Nanobody design against 3-hydroxyacyl-CoA dehydrogenase type-2

The starting design is a nanobody (VHH) modelled on 3-hydroxyacyl-CoA dehydrogenase type-2. The structures and effects described here are computed predictions, plausible but untested by experiment.

Target: MSKLFSVQGLVALITGGSSGLGRGVVNRLINQGAKGVVVFDKTCDDKFNEPNVISFTGNVTNEQDVQKALEICKNQFGSLNAVVNCAGIGIACRTYDFRKKKAHDLKDFQKVIEVNLIGSFNVARLSAGLIGENEPVEGLRGVIINTASIAAYDGQIGQVAYSASKGGIVGMTLPMARDLAPHGIRVMTIAPGLFDTPLLSSLPETVRKALALTVPCPQRLGRVEEYAHLVQSIIENPMLNGEVIRIDGALRMQP

Starting design: QVQLVESGGGLVQAGGSLRLSCAASGSTLRAYEMGWYRQAPGKQRELVATIDIDGDTLYADSVKGRFTISRDNAKNTVYLQMNSLKPEDTAVYYCRHTYQVLYWYQAYWGQGTQVTVSS

Folding the sequences together gives this model.
């Protein structure tokens, strides 16, 4: 494989990179020889020890915050090759509550759309400029990887906002890939199922075991390392472009 | 694994009363919503009553004023007091508990308990 298609020497920006799936990606890229990783997260409480990992606290929906994170990529590491959007939020809320006679709070819906969908787009659109400054190697300059969810396909009761936001990420994947293709920038989306993250670890063990039993094979929660392995595979396989990959152990979520 | 166990069903004469109960085992989460559904032979399962964690309720029109739902959050148990029973209330009654799990609601169903109201 050419060195362009390797994590060795790569500069990456990871949103949501201080915890969960994003932290797994940061750890893998560093362990696999990335030149530098900028971690962009709303909270950066759990520090990294590596000198080539730089944390930046900011909001993905704020253009100036994204621009500052990109400046760190350029000034500290000289470039940007890969962006992985792992930042996101979710809520559980019914469309209408007939007991309370109350509709879904529109501001809560808007917030989920803003962080997950608009935030991912905001990072991608601004990052494309910096990636586009790279000299092409075999016509390629870099890759943007978004995180959707299997809830975009198999949404459950209470997920209208979350599923809509993640469905929007699925929907924008191919057009964004086509927009950026003349400039050698690939766009991919990963749709994870149920993964063992700090949020899920806060649930009682009986609930975690019940969730794990819903995964056909392997019959367990996914590991953040498995998500990160797919991220590396996408970076290193340039024929993956404009597509959405489910990683879910054949799970189809029940209503 | 969350398991729901109904009790209190049986045979009763029209105008009589029954009290159904349903307890959850295998979970330390309090249910977001608890409820009762029923299914007569050859018919679709229908809502009877629900109660949320705040105590707000919803009743089917056919049971309003006759049935009362209540819950004990400490025991993760839901009750259905059924008064003034009619033959039309004859059905298998199913307990349903719903838990908030991250960004969705996960429902669990009991096996059902038979209620038969004789004329």
């Amino acid at each position: 494989m050419s060195k362009l298609f390797s994590v060795q020497g790569l500069v990456a920006l990871i949103t949501g990179g201080s915890s969960g799936l994003g932290r797994g990606v940061v750890n893998r890229l560093i362990n696999q020889g990335a030149k530098g990783v900028v971690v962009f997260d709303k909270t950066c409480d759990d520090k990294f020890n590596e000198p080539n990992v730089i944390s930046f606290t900011g909001n993905v929906t704020n253009e100036q915050d994204v621009q500052k994170a990109l400046e760190i990529c350029k000034n500290q590491f000289g470039s940007l090759n890969a962006v992985v959007n792992c930042a996101g939020i979710g809520i559980a809320c019914r469309t209408y509550d007939f007991r309370k006679k109350k509709a879904h709070d529109l501001k809560d819906f808007q917030k989920v759309i803003e962080v997950n969908l608009i935030g991912s787009f905001n990072v991608a659109r601004l990052s494309a400029g910096l990636i586009g400054e790279n000299e092409p190697v075999e016509g390629l300059r870099g890759v943007i990887i978004n995180t959707a969810s299997i809830a975009a396909y198999d949404g459950q009761i209470g997920q209208v906002a979350y599923s809509a936001s993640k469905g929007g990420i699925v929907g924008m994947t191919l057009p964004m890939a086509r927009d950026l293709a003349p400039h050698g920038i690939r766009v991919m989306t990963i749709a994870p199922g149920l993964f063992d993250t700090p949020l899920l670890s806060s649930l009682p063990e009986t609930v975690r075991k019940a969730l794990a039993l819903t995964v056909p094979c392997p019959q367990r929660l996914g590991r953040v390392e498995e998500y990160a392995h797919l991220v590396q595979s996408i970076i290193e396989n340039p024929m993956l472009n404009g597509e959405v990959i489910r990683i879910d152990g054949a799970l189809r979520m029940q209503p | 694994q969350v398991q729901l166990v109904e009790s209190g069903g049986g045979l009763v004469q029209a105008g009589g009363s029954l009290r159904l109960s349903c307890a959850a085992s295998g979970s330390t989460l309090r249910a977001y919503e608890m409820g009762w559904y029923r299914q007569a032979p050859g018919k679709q399962r229908e809502l009877v009553a629900t109660i949320d964690i705040d105590g707000d309720t919803l009743y089917a029109d056919s049971v309003k004023g006759r049935f009362t739902i209540s819950r004990d959050n400490a025991k993760n148990t839901v009750y259905l007091q059924m008064n003034s029973l009619k033959p039309e209330d004859t059905a298998v009654y199913y307990c349903r508990h719903t838990y908030q799990v991250l960004y969705w609601y996960q429902a669990y169903w009991g096996q059902g308990t038979q209620v038969t109201v004789s004329s």

Numbering is sequential along each chain and follows no antibody scheme. The binder's CDR3 lies between the target's loops around Ala92 and Gln156 and its helical residues Leu199, Val207 and Leu211. CDR1 rests near the target's Thr206, while the binder's Glu33, Asp52, Asp54 and Asp56 face a basic loop carrying the target's Arg94, Arg99 and Lys100. Each round makes replacements in the binder that ranks best so far, called the reference.

1. Leu29Phe and Asp52Glu alter a CDR1 leucine resting on the target's Pro204 and Val207, and a CDR2 aspartate salt-bridged to its Arg99 and Lys100, close to its Asp97. The variant is expected to be a much weaker binder and is dropped. No reliable pose emerges. Both side chains grow, so crowding is possible at either site, even though glutamate keeps the charge.

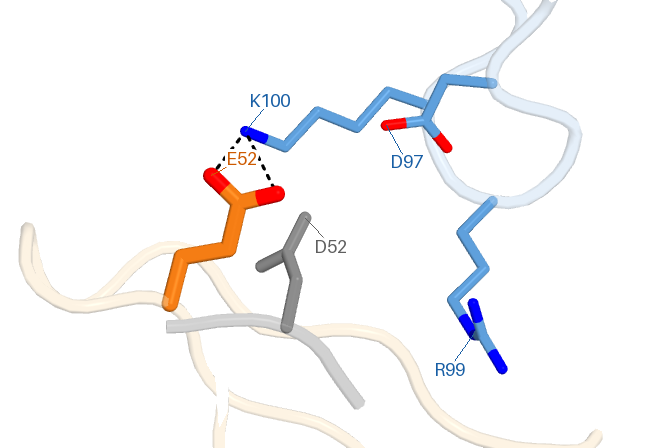
Asp52Glu beside the target's Asp97, Arg99 and Lys100, with the old side chain gray, the new one orange and target residues blue. Dashes in these pictures mark polar contacts in a single prediction; a bond that most other predictions lack is treated as absent in the text.

2. Leu29Ile and Asp52Lys change the same two sites, joined by Leu102Val and Trp104Phe in CDR3. Leu102 lies against the target's Leu199, Leu200 and Leu203; Trp104 hydrogen-bonds to its Gln156 and touches Gln159, Leu194 and Leu211. A much weaker binder is expected, and the reference stands. The model cannot place this variant with confidence. Lysine facing a basic loop is a plausible cause, although the other replacements may contribute.

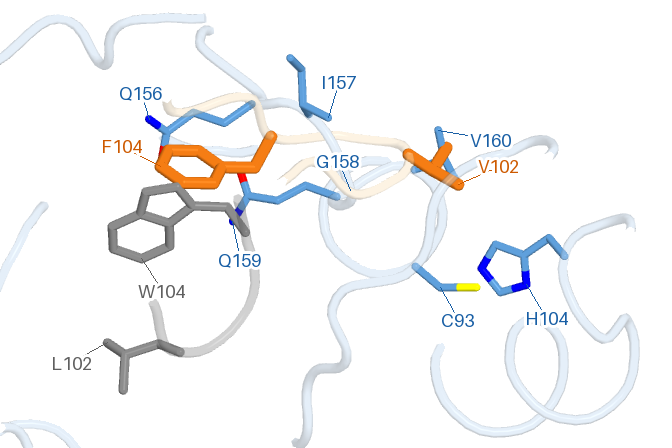
Trp104Phe and Leu102Val, overlaid on the earlier design's pose, with the target's Cys93, His104 and Gln156 to Val160.

3. Ile53Lys changes a CDR2 residue with no lasting target contact, and Gln106Leu removes a CDR3 side chain hydrogen-bonded to the target's Gln156. This variant is expected to be a weaker binder and is set aside. Lys53 finds no partner, while Leu106 meets the target's Leu211. The binder's Tyr105 gains a backbone hydrogen bond to Gln156 but loses its bond to Ala92, and Trp104 loses its bond to Gln156. Either this rearrangement or the added positive charge in CDR2 could be the cost.

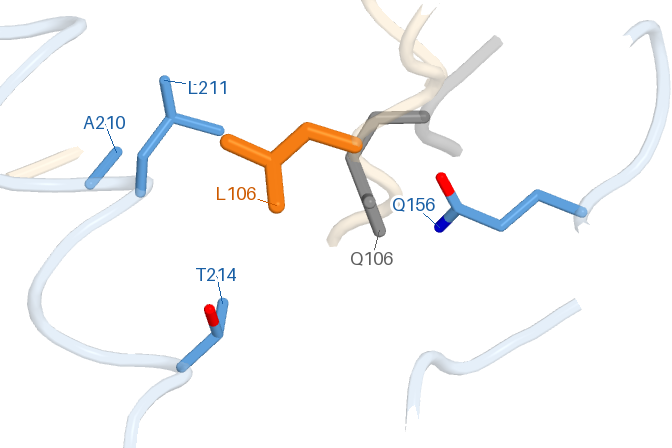
Gln106Leu with the target's Gln156, Ala210, Leu211 and Thr214.

4. Leu29Phe, at the contact with the target's Pro204 and Val207, is paired with Tyr103Pro. That CDR3 tyrosine nestles against the target's Gly90, Ile91, Tyr162 and Leu199. The pair is expected to make a far weaker binder and is discarded. There is no dependable pose to inspect. Proline removes the aromatic ring and restricts the backbone, which may disrupt CDR3, but Phe29 is also a suspect.

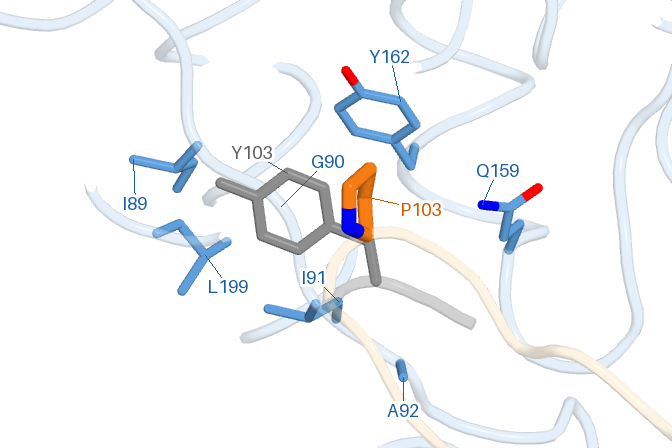
Tyr103Pro among the target's Ile89 to Ala92, Gln159, Tyr162 and Leu199.

5. Thr98Tyr, Gln100Arg, Tyr105Gly and Gln106Leu all fall in CDR3. Thr98 grazes the target's Arg94, Gln100 touches its Ala92, and Gln106 bonds to its Gln156. Tyr105 spans the target's Ala92 to Arg94, Ile157 and Gly158. The result is expected to be a stronger binder, and it becomes the reference with all four replacements. Tyr98 brushes the target's Ile157 and Pro255, Arg100 stays on Ala92, Gly105 hydrogen-bonds through its backbone to Gln156, and Leu106 covers Ala210 and Leu211. The binder's Trp104 leaves Gln156. Losing the bulky Tyr105 may let the loop settle differently, but no replacement can be credited alone, and Leu106 was also in the variant rejected in round 3.

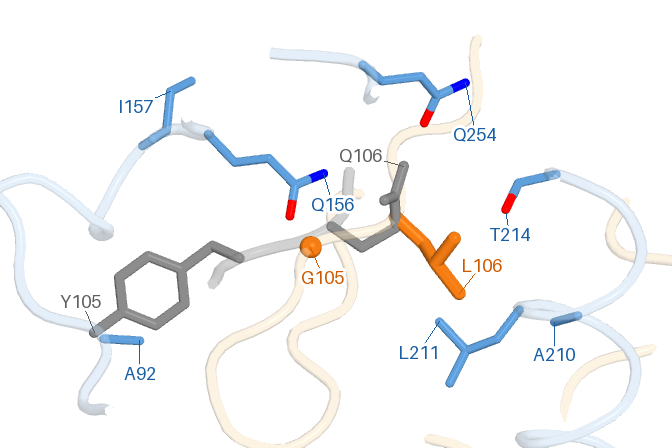
Tyr105Gly and Gln106Leu with the target's Ala92, Gln156, Ile157, Ala210, Leu211, Thr214 and Gln254.

6. Asp52Gln neutralizes the partner of the target's Arg99 and Lys100, and Gly105Leu adds a side chain where the backbone bonds to its Gln156. The reference is retained, since the variant is expected to be a much weaker binder. Leu105 keeps that bond and adds contact with the target's Ile157. Gln52 still touches Arg99 but forms no salt bridge, and the binder's Asp56 also loses its bridge to Lys100. Weakened charge pairing is the likelier explanation.

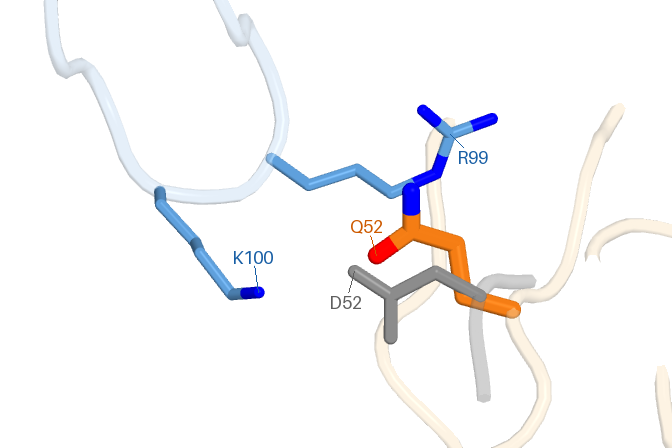
Asp52Gln next to the target's Arg99 and Lys100.

7. Asp56Leu and Thr57Ile in CDR2 accompany Tyr98Trp and Ala107Phe in CDR3. Asp56 touches the target's Arg99 and pairs with its Lys100. The others make only glancing contacts: Thr57 with Arg99, Tyr98 with Ile157 and Pro255, and Ala107 with Gln254. Together they are expected to give a weaker binder, so none is kept. Trp98 now leans on the target's Arg94 and Ile157, and Phe107 on its Ile157, Gln254 and Pro255, while Ile57 changes little. Leu56 touches Lys100 without pairing with its charge, and the binder's Asp52 loses its bridge there too. The added packing apparently fails to repay the lost salt bridges.

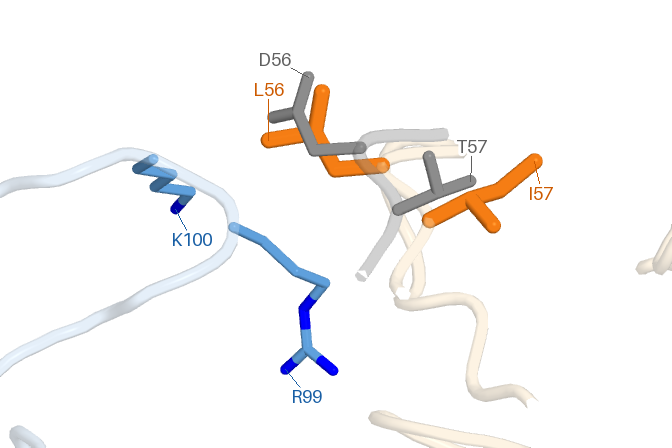
Asp56Leu and Thr57Ile beside the target's Arg99 and Lys100.

8. Thr50Asp, Asp54Tyr, Gly105Lys and Leu106Gly are tried together. Thr50 hydrogen-bonds to the target's Arg99, Asp54 pairs with its Lys100, Gly105 bonds to its Gln156, and Leu106 covers its Ala210 and Leu211. This combination is expected to be a far weaker binder and goes no further. Its pose is unresolved. Removing both an acid facing Lys100 and a hydrophobic contact could explain this, but the effects cannot be separated.

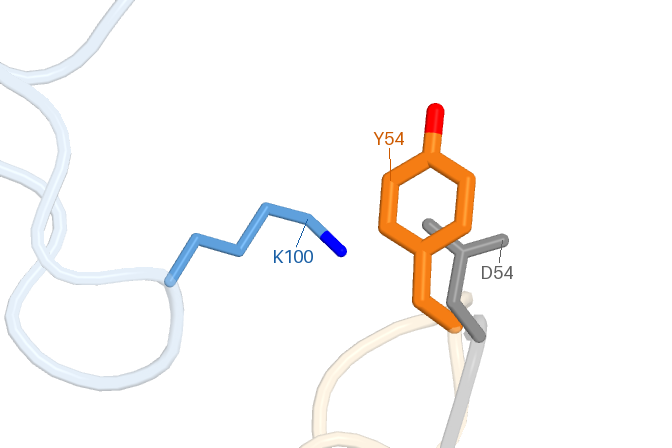
Asp54Tyr, overlaid on the earlier design's pose, near the target's Lys100.

9. Arg30Ile changes a CDR1 residue with no persistent target contact, and Ala107Gly trims a residue that just reaches the target's Gln254. A stronger binder is expected, and both replacements enter the reference. Gly107 forms a backbone hydrogen bond to Gln254. The binder's Tyr98 and Arg100 gain hydrogen bonds to the target backbone at Pro255 and Ile157 respectively, and its Thr28 settles against Thr206. Glycine may allow a closer approach to the target's C-terminus. Ile30 still has no steady partner, so contacts do not explain any part it plays.

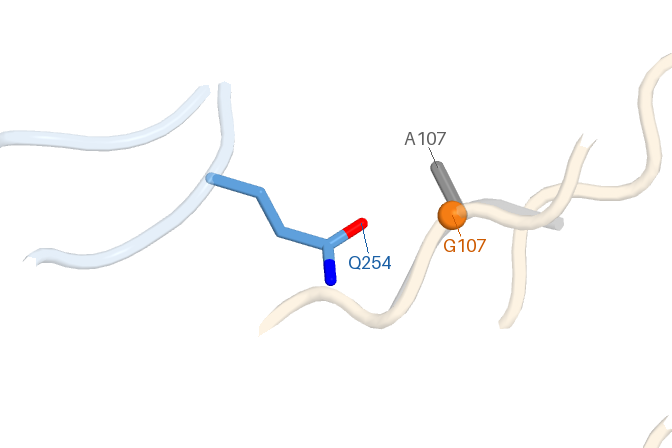
Ala107Gly beside the target's Gln254.

10. Leu29Asn puts a polar group where leucine touches the target's Val207. Arg100Gly removes a binder side chain that lies on the target's Ala92 and bonds to its Ile157 backbone. The variant is expected to be a much weaker binder, leaving the reference unchanged. No convincing pose is found. Either the lost nonpolar contact or a looser CDR3 could be responsible.

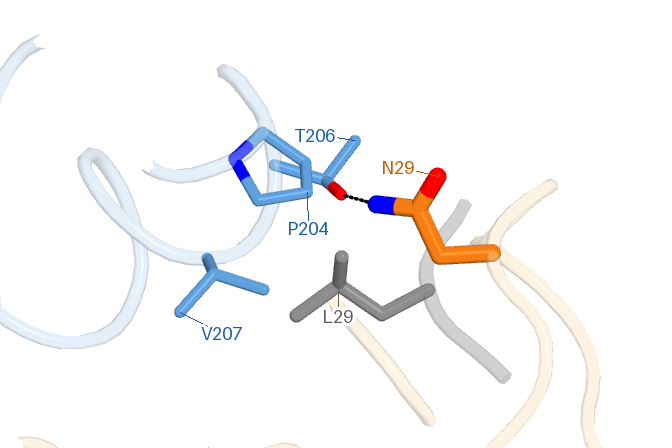
Leu29Asn near the target's Pro204, Thr206 and Val207.

11. Asp56Phe and Arg100Leu alter the binder's links to the target's Lys100 and Ile157, alongside Tyr103Ser and Gly105Tyr. Tyr103 contacts the target's Gly90 to Ala92 and Tyr162, with a backbone bond to Gln159, while Gly105 bonds to Gln156. Again a much weaker binder is expected, and the variant is dropped. The pose shifts. Phe56 has no salt bridge, Leu100 has no bond to Ile157, and Ser103 keeps the backbone bond but lets go of Ile91 and Ala92. Tyr105 packs widely, on the target's Ala92, Arg94, Ile157 and Gly158, yet lacks the bond to Gln156. As in round 7, new packing seems a poor exchange for polar links.

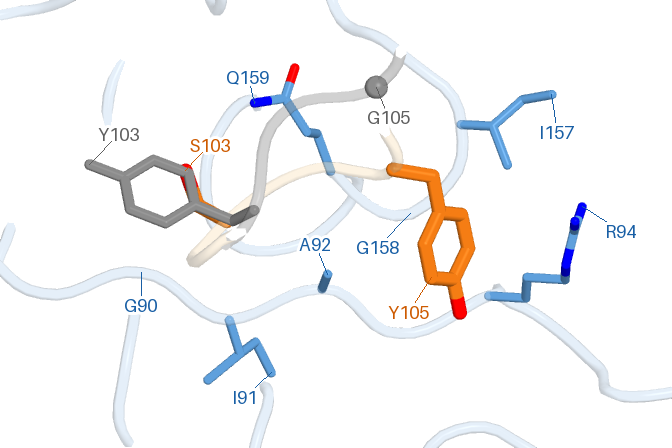
Tyr103Ser and Gly105Tyr with the target's Gly90 to Ala92, Arg94 and Ile157 to Gln159.

12. Leu29Val and Leu106His alter the leucines resting on the target's Val207 and on its Ala210 and Leu211, respectively. The pair is not adopted, as it is expected to yield a far weaker binder. The model finds no trustworthy placement. Valine is shorter and histidine more polar, so either may fit these nonpolar helical surfaces less well.

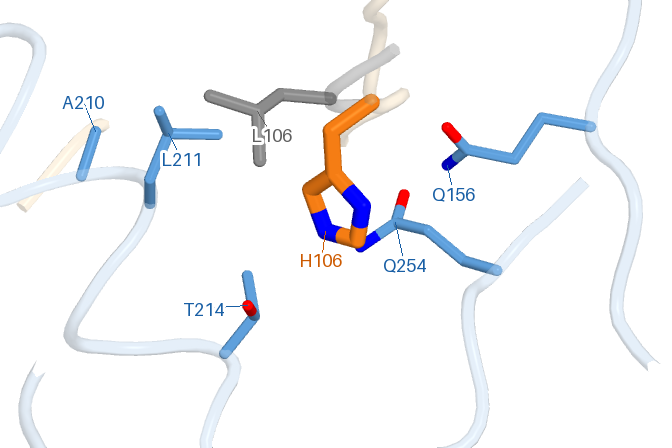
Leu106His, overlaid on the earlier design's pose, with the target's Gln156, Ala210, Leu211, Thr214 and Gln254.

13. Leu106Asn and Gly107Ala change the packing on the target's Ala210 and Leu211 and the residue bonded to its Gln254. This variant is expected to be a much weaker binder, and the reference holds. Its pose is uncertain. Ala107 was compatible with a defined pose in round 5, which casts more suspicion on Asn106. Polarity alone is not the answer, however, since the starting design accommodates Gln106 in a different CDR3 context.

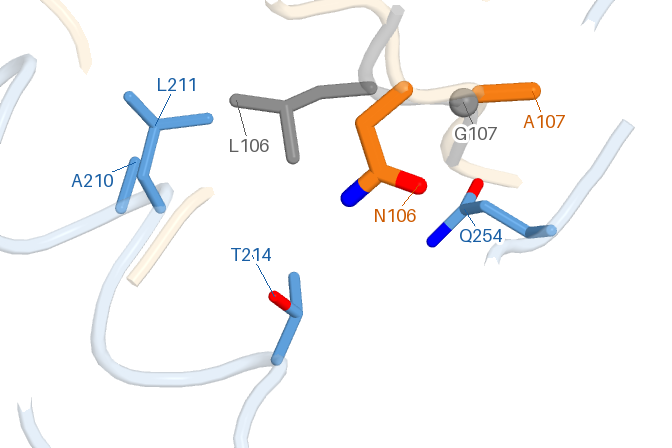
Leu106Asn and Gly107Ala, overlaid on the earlier design's pose, with the target's Ala210, Leu211, Thr214 and Gln254.

14. Thr28His, Leu102Val, Tyr103Phe and Gly105Asn are combined. Thr28 hydrogen-bonds to the target's Thr206, Leu102 touches its Leu199 and Leu203, Tyr103 lies between its Gly90 loop and Tyr162, and Gly105 bonds to its Gln156. The variant is expected to be about as strong a binder as the reference, which stays in place. Phe103 preserves the tyrosine's contacts, suggesting that the hydroxyl is dispensable. His28 only skims Thr206, and Val102 loses Leu203. Asn105 keeps the backbone bond and gains one to the Ile157 backbone, as the binder's Arg100 loses its own. Gains and losses may cancel.

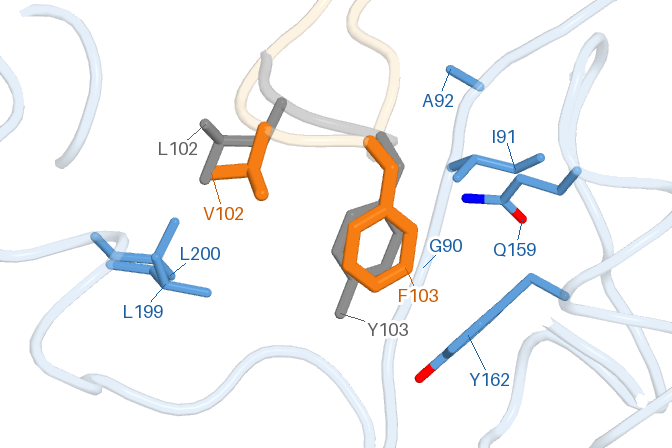
Tyr103Phe and Leu102Val with the target's Gly90 to Ala92, Gln159, Tyr162, Leu199 and Leu200.

The best design comes from round 9 and carries Arg30Ile, Thr98Tyr, Gln100Arg, Tyr105Gly, Gln106Leu and Ala107Gly. It is expected to be a much stronger binder than the starting design, with moderate confidence in the modelled interface.

Final design: QVQLVESGGGLVQAGGSLRLSCAASGSTLIAYEMGWYRQAPGKQRELVATIDIDGDTLYADSVKGRFTISRDNAKNTVYLQMNSLKPEDTAVYYCRHYYRVLYWGLGYWGQGTQVTVSS

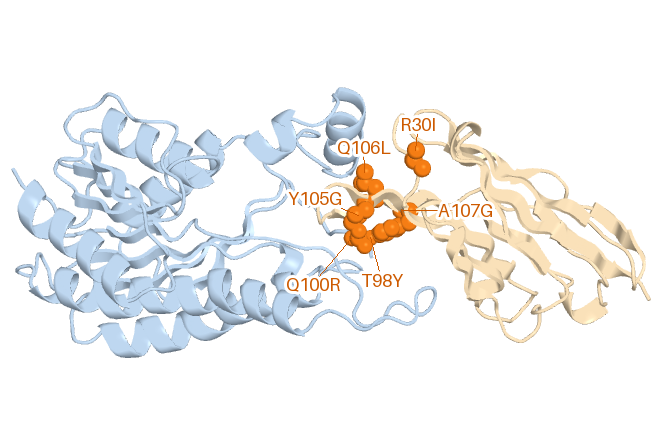
The whole final complex, with the target pale blue, the binder pale orange and side chains that differ from the start as orange spheres.

Every round combines replacements, so preferences at single positions remain inferences. Against the target's Arg94, Arg99 and Lys100, the predictions favor an acidic face: the binder's Glu33, Asp52, Asp54 and Asp56, supported by Thr50. On the target's helices they favor nonpolar side chains, with Leu29 and Val101 on Val207, leucine or possibly valine at 102 on Leu199, and Leu106 on Ala210 and Leu211.

Elsewhere in CDR3, they favor tyrosine or phenylalanine at 103 and retain Trp104 against the target's Leu194 and Met253. Tyr98 and Arg100 supply hydrogen bonds to the target backbone. Glycine at 105 and 107 appears to suit backbone bonding to the target's Gln156 and Gln254, with asparagine tolerated at 105. The predictions argue against replacing the CDR2 aspartates, altering Leu29 or Leu106, removing the ring at 103, or adding bulk at 105 and 107 merely to gain contact.